Nanobody design against a Desulfuromonadales GTPase-activating protein

Target, a GTPase-activating protein from Desulfuromonadales (possibly a single domain): MAFKKILGRLVESVPGAKGAILADWEGESVDQVARMDDYELKVIGAHKGVILANLRDVVRRLEGSDLKEIVVTSAGMQIIIMPVTPEYFLVLTLDRSDALGRALFEARRCVVSLRDEIL

Starting nanobody (VHH): DVQLVESGGGLVNPGGSLRLSCAASGRTSSSDVMGWFRQAPGKEREFVVAISGSGRTYDAVSLEGRFTISRDNAKNTVYLQINSLRPEDTAVYYCASARVILRSTVGSPGAWDYWGQGTLVTVSS

Predicted starting complex, target first:
């Protein structure tokens, strides 16, 4: 419940944001928010498990590195992934390439808020 | 599903020490938060201590640091070291786990997903 407020503020602050997810590195979602007027986030939800499984392997290969973010860019979508704690990360999706800088800024602020809530 | 099995309970003298163990099996994750609760006769289950997947600990302020949690990831086991035992520590001690725990709800049993059956600690008078 507390996470929906934090994730909602993130989604509302980023132009073109489709949704935001707090998840663990094994692919289990903790909480998420999707924009009510756009059902295309359904595609992201369907691929969530595959994406997270592949990223888990990449993160493990980096062993002890200070990962800041991963940005995935496709023709109509951008996905930002940021570590929150050693156990959890934030996923933000958006459909505007010109909003990436704003999205990174707001996602970093969201990560701080999430860290303050998670034990 | 996760199964938790506590062990190490028993009768001890006041001032003594005891180490409880909790073996986890099933669909466990290194990200799991593990914790200990206790329930004295006629009282509500109360939070004792928790440990995050990365080893950060949080304990109940009222217990004055007498309870120490640790985990051994190789054995998938969590331990509770209880020092300077007092008669009021007599209770059934429960191991619990969850994927995530908030700082604001860590003391709430409803925030925890899986529970062991408990192990009895009796401190003689």

The site on the target combines acidic residues (Asp24, Glu26, Glu28, Glu87, Asp116, Glu117) with a largely nonpolar set (Ala2, Phe3, Val30, Thr85, Pro86, Tyr88, Ile118, Leu119). Leu119 ends the target sequence. Numbering runs sequentially along each chain, not by an antibody scheme.

All structures are computed, and each outcome is a prediction from the modelled interface, not a measurement. Every mutation is in the binder and is made on, and compared with, the working design, meaning the best so far.

1. Arg103→Ser. This CDR3 arginine hydrogen-bonds to the target backbone at Asp116 and Ile118, pairs main chains with Glu117 and rests against Leu119. The predicted effect is negative. The variant has no reliable pose, probably because serine is too short to replace the arginine side chain's contacts.

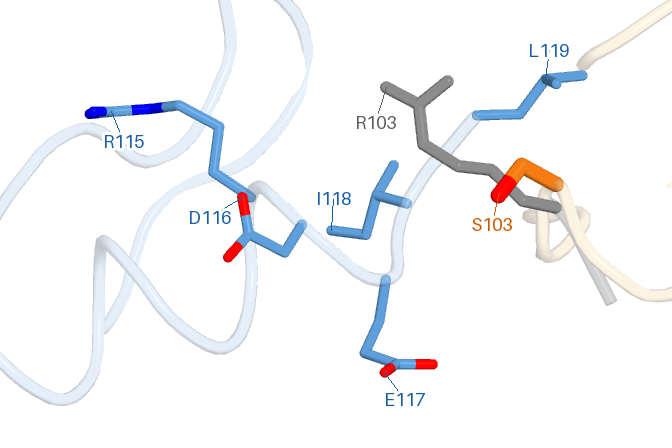
Arg103→Ser beside target residues Arg115 to Leu119, with the old side chain gray, the new one orange and the target blue. The close-ups each come from a single predicted structure, whose polar contacts are dashed; the text follows the consensus of the predictions, so the two can differ.

2. Ile101→Tyr. In CDR3, Ile101 lies against target Leu119 and shares a main-chain hydrogen bond with it. The mutation has a negative predicted effect, and the binder cannot be placed with confidence. A bulky ring may keep the two backbones from meeting.

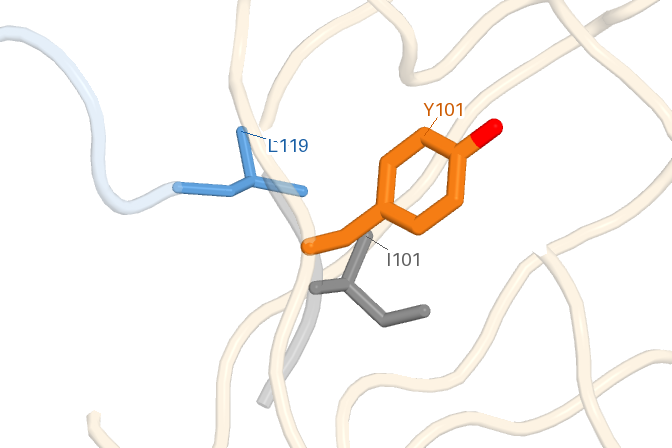
Ile101→Tyr next to target Leu119.

3. Val33→Thr. This CDR1 valine only grazes target Tyr88 and Leu119. Here the predicted effect is negative, with no dependable model of the complex. Threonine is close to valine in shape, so the cost may come from putting a hydroxyl in nonpolar surroundings.

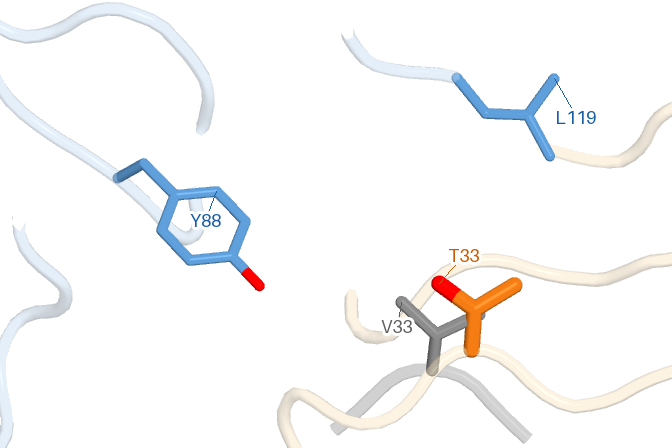
Val33→Thr with target Tyr88 and Leu119.

4. Ser52→Gly. Ser52 in CDR2 makes marginal contact with target Glu87 and Leu119. The effect is predicted to be negative, and the binding orientation becomes uncertain. Removing the side chain may leave the loop too flexible.

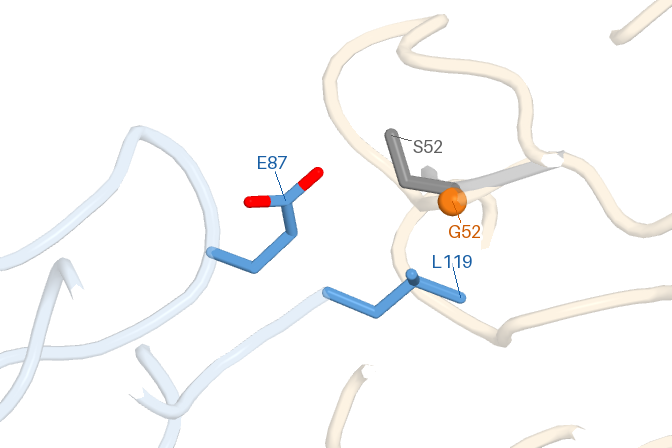
Ser52→Gly, laid onto the earlier design's pose, near target Glu87 and Leu119.

5. Ser52→Tyr. The same serine, at the fringe of target Glu87 and Leu119, becomes aromatic. The predicted effect is neutral, and serine stays. Tyrosine lies against target Glu87 and Tyr88 and hydrogen-bonds to the Leu119 backbone. Meanwhile, binder Ser31 shifts from target Glu87 to Asp24, and binder Ser54 loses its backbone hydrogen bond to Glu87. The gains and losses appear to cancel.

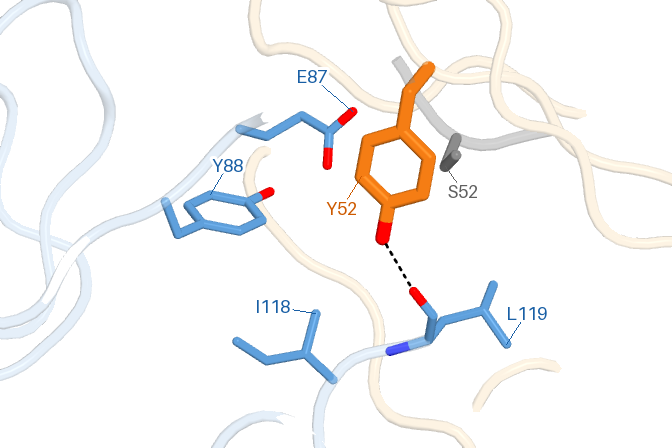
Ser52→Tyr among target Glu87, Tyr88, Ile118 and Leu119.

6. Ser54→Thr. This CDR2 serine sits against target Pro86 and hydrogen-bonds to Glu87 through both backbone and side chain. The predicted effect is negative, and no convincing pose emerges. Threonine retains a hydroxyl, which suggests that its extra methyl disturbs a close fit.

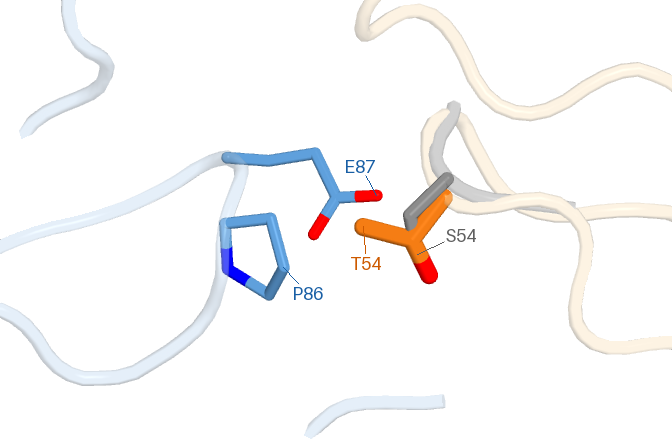
Ser54→Thr, superimposed on the earlier design's pose, by target Pro86 and Glu87.

7. Thr28→Ile. Thr28 in CDR1 has no consistent contact with the target. The predicted effect is neutral, so the mutation is dropped. Isoleucine makes no lasting contact either, which probably explains the tolerance. Hydrogen bonds appear from binder Ser52 to target Glu87 and from binder Arg99 to the target Glu28 backbone, without a net benefit.

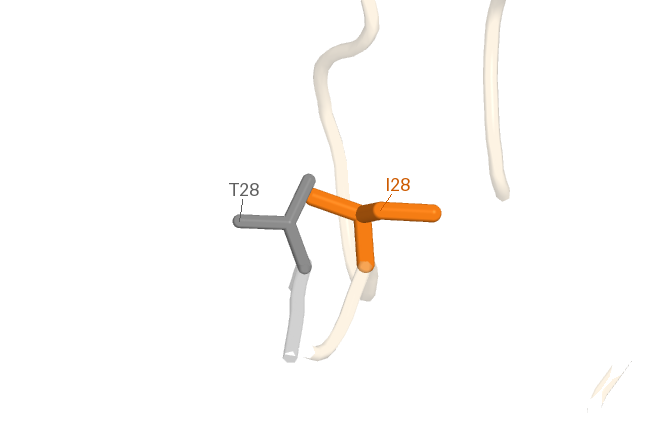
Thr28→Ile, with no target residue near enough to draw.

8. Ser54→Leu. A nonpolar side chain replaces the serine that touches target Pro86 and hydrogen-bonds to Glu87. This variant shows a negative predicted effect and lacks a trustworthy pose. Leucine cannot make the side-chain hydrogen bond and, like threonine, may be too large here.

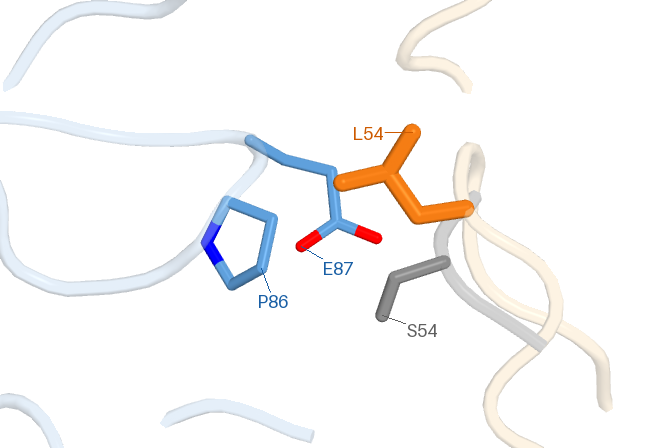
Ser54→Leu beside target Pro86 and Glu87.

9. Arg56→Phe. Arg56 in CDR2 forms a salt bridge with target Glu87 and a hydrogen bond to the Leu119 backbone. The predicted effect is negative, leaving the binder's placement unresolved. A likely reason is that phenylalanine supplies neither the charge nor the side-chain hydrogen-bond donors.

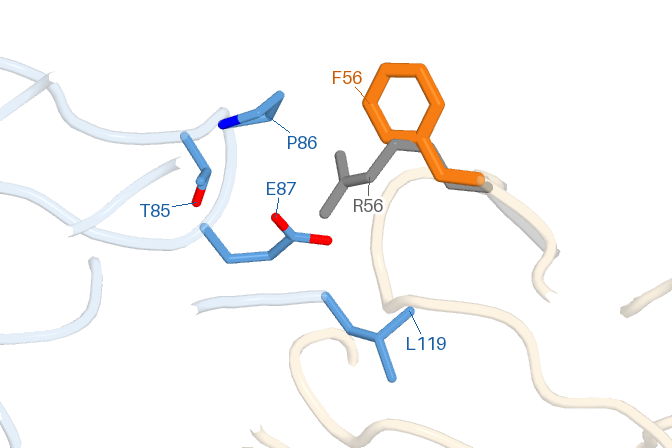
Arg56→Phe with target Thr85, Pro86, Glu87 and Leu119.

10. Ala98→Val. Ala98, near the start of CDR3, makes no persistent target contact. The predicted effect is positive, and this variant becomes the working design. Valine has no stable contact either, although binder Ser52 gains a hydrogen bond to target Glu87. That bond also appears with the neutral Thr28→Ile, so the contacts alone do not explain the gain. Valine may help steady the loop from within.

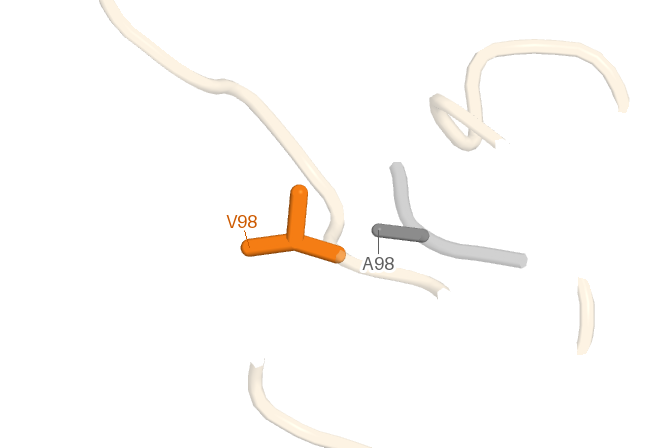
Ala98→Val, with no target residue within drawing range.

11. Arg56→Asn. In the working design, Arg56 hydrogen-bonds to the backbone of target Leu119. The predicted effect is strongly negative, with no credible pose. Asparagine can donate hydrogen bonds but is short and uncharged. Together with the phenylalanine variant, this suggests a need for arginine's reach, its charge or both.

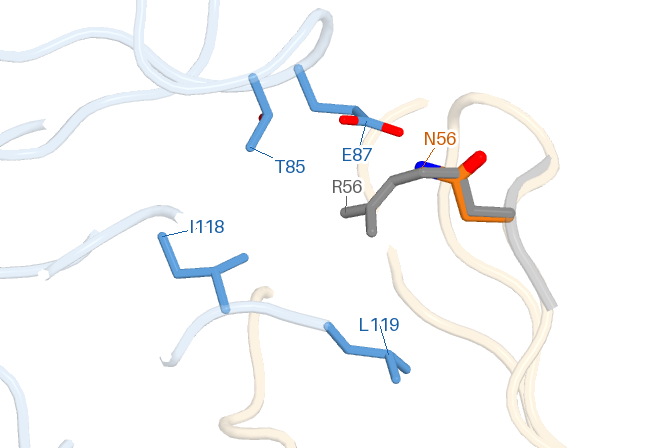
Arg56→Asn near target Thr85, Glu87, Ile118 and Leu119.

12. Val100→Lys. This CDR3 valine nestles among target Phe3, Val30, Tyr88 and Ile118. A large negative effect is predicted, and the complex is no longer modelled with confidence. This hydrophobic patch probably cannot accommodate a long, charged side chain.

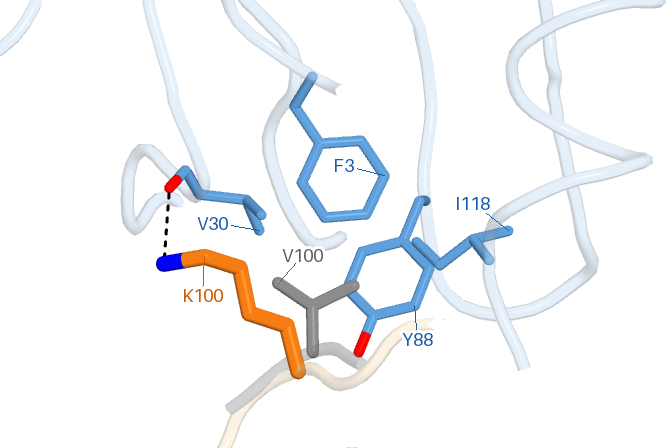
Val100→Lys among target Phe3, Val30, Tyr88 and Ile118.

13. Tyr58→Lys. Tyr58 in CDR2 leans on target Leu119. The mutation has a positive predicted effect and joins Ala98→Val in the working design. Lysine only brushes Leu119, while binder Ser52 and Arg56 now close against it. Removing the ring may make room for them, and a positive charge may suit the acidic site.

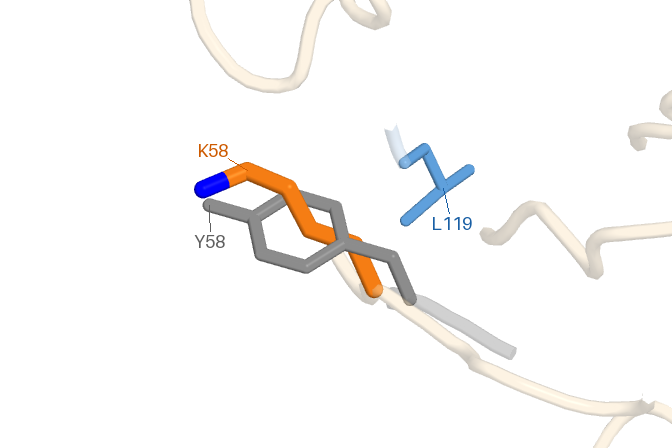
Tyr58→Lys alongside target Leu119.

14. Ser29→Gln. Binder Ser29, in CDR1, hydrogen-bonds to target Glu26. The predicted effect is neutral, and the working design is unchanged. Glutamine rests against Glu26 without that bond, which suggests the bond is dispensable.

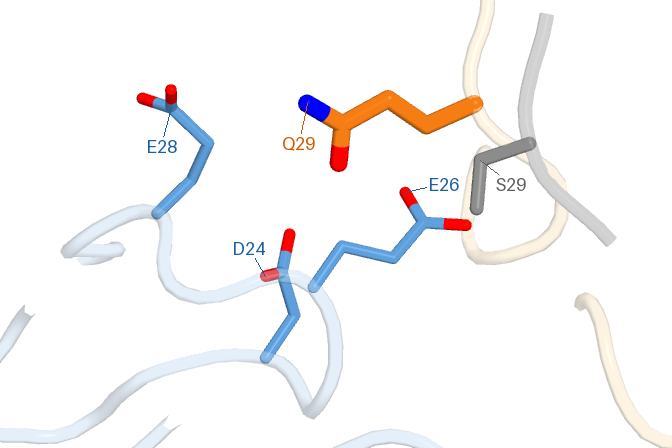
Binder Ser29→Gln near target Asp24, Glu26 and Glu28.

15. Ser29→Thr. The serine bonded to target Glu26 gains a methyl group. Again the predicted effect is neutral, and serine is retained. Threonine hardly contacts Glu26. Binder Arg99 gains a hydrogen bond to the backbone of the target's own Ser29, while binder Arg103 loses one to the target Arg115 backbone, along with its packing against Ile118. Binder position 29 seems to contribute little.

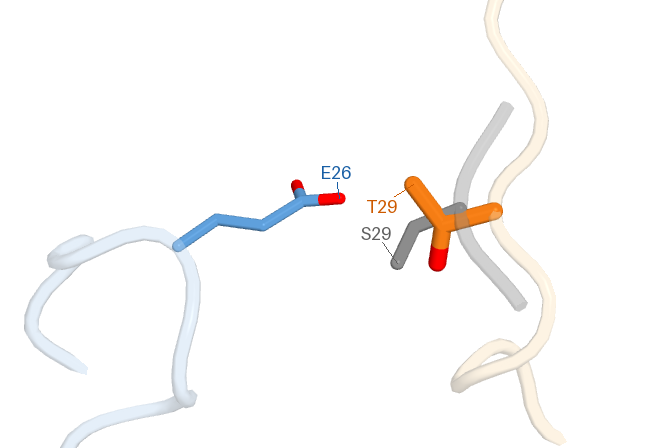
Binder Ser29→Thr beside target Glu26.

16. Arg99→Phe. Arg99 in CDR3 forms a salt bridge with target Asp24, and its backbone hydrogen-bonds to target Tyr88. The effect is predicted to be neutral, so arginine stays. Phenylalanine keeps the backbone bond and spreads over target Asp24, Glu28, Val30 and Tyr88. This packing plausibly makes up for the lost salt bridge.

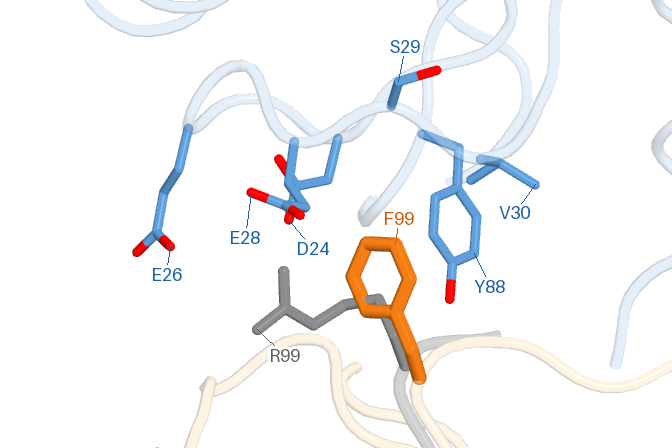
Arg99→Phe with target Asp24, Glu26, Glu28, Ser29, Val30 and Tyr88.

17. Val100→Ala. In the current working design, Val100 contacts target Val30 and Tyr88. The predicted effect is positive, and the mutation is kept. Alanine preserves both contacts and adds target Phe3, while binder Ser31 comes against target Asp24. Given the lysine result, the patch seems to prefer a small nonpolar residue, which may let the loop settle closer.

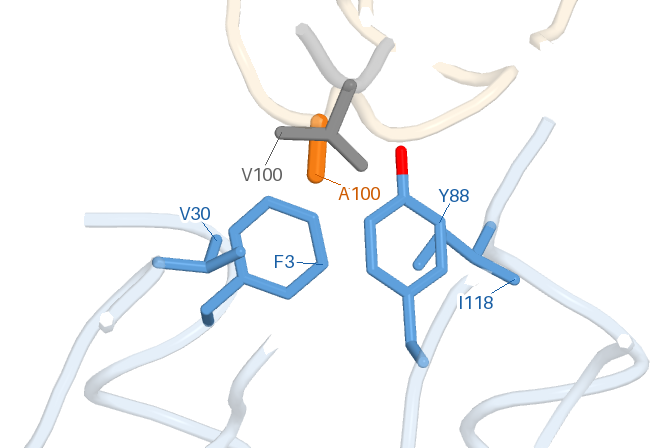
Val100→Ala among target Phe3, Val30, Tyr88 and Ile118.

The best design overall is Tyr58→Lys + Ala98→Val + Val100→Ala: DVQLVESGGGLVNPGGSLRLSCAASGRTSSSDVMGWFRQAPGKEREFVVAISGSGRTKDAVSLEGRFTISRDNAKNTVYLQINSLRPEDTAVYYCASVRAILRSTVGSPGAWDYWGQGTLVTVSS

Relative to the start, the combined predicted effect is strongly positive, although confidence in the modelled interface is only moderate.

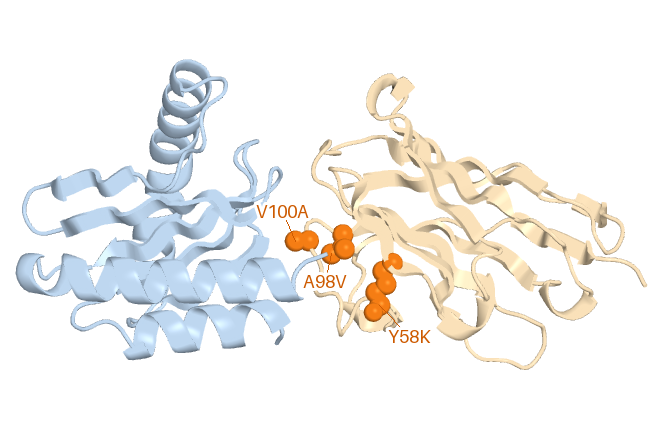
The final complex, with the target pale blue, the binder pale orange and the side chains of Tyr58→Lys + Ala98→Val + Val100→Ala as orange spheres.

The predictions favor a binder that holds both the end of the target chain and the loop around Glu87. In CDR3, Ile101 and Arg103 pair backbones with target Leu119 and Glu117 respectively, and Leu102 covers target Ala2, Phe3 and Glu117. Binder position 100 does best with a small nonpolar side chain facing target Phe3, Val30 and Tyr88. In CDR2, the compact Ser52, Gly53 and Ser54 hydrogen-bond to target Glu87, while the long, cationic Arg56 links Glu87 and Leu119. Away from the closest contacts, the models prefer valine at binder position 98 and lysine at 58.

Binder positions 28, 29 and 99 tolerate the substitutions tried, and 52 accepts tyrosine, all without predicted gain. The predictions argue against replacing Arg56 or Arg103, enlarging Ser54, or introducing threonine at 33, glycine at 52, lysine at 100 or tyrosine at 101. Although the site is acidic, they favor keeping positive charge out of its hydrophobic patch.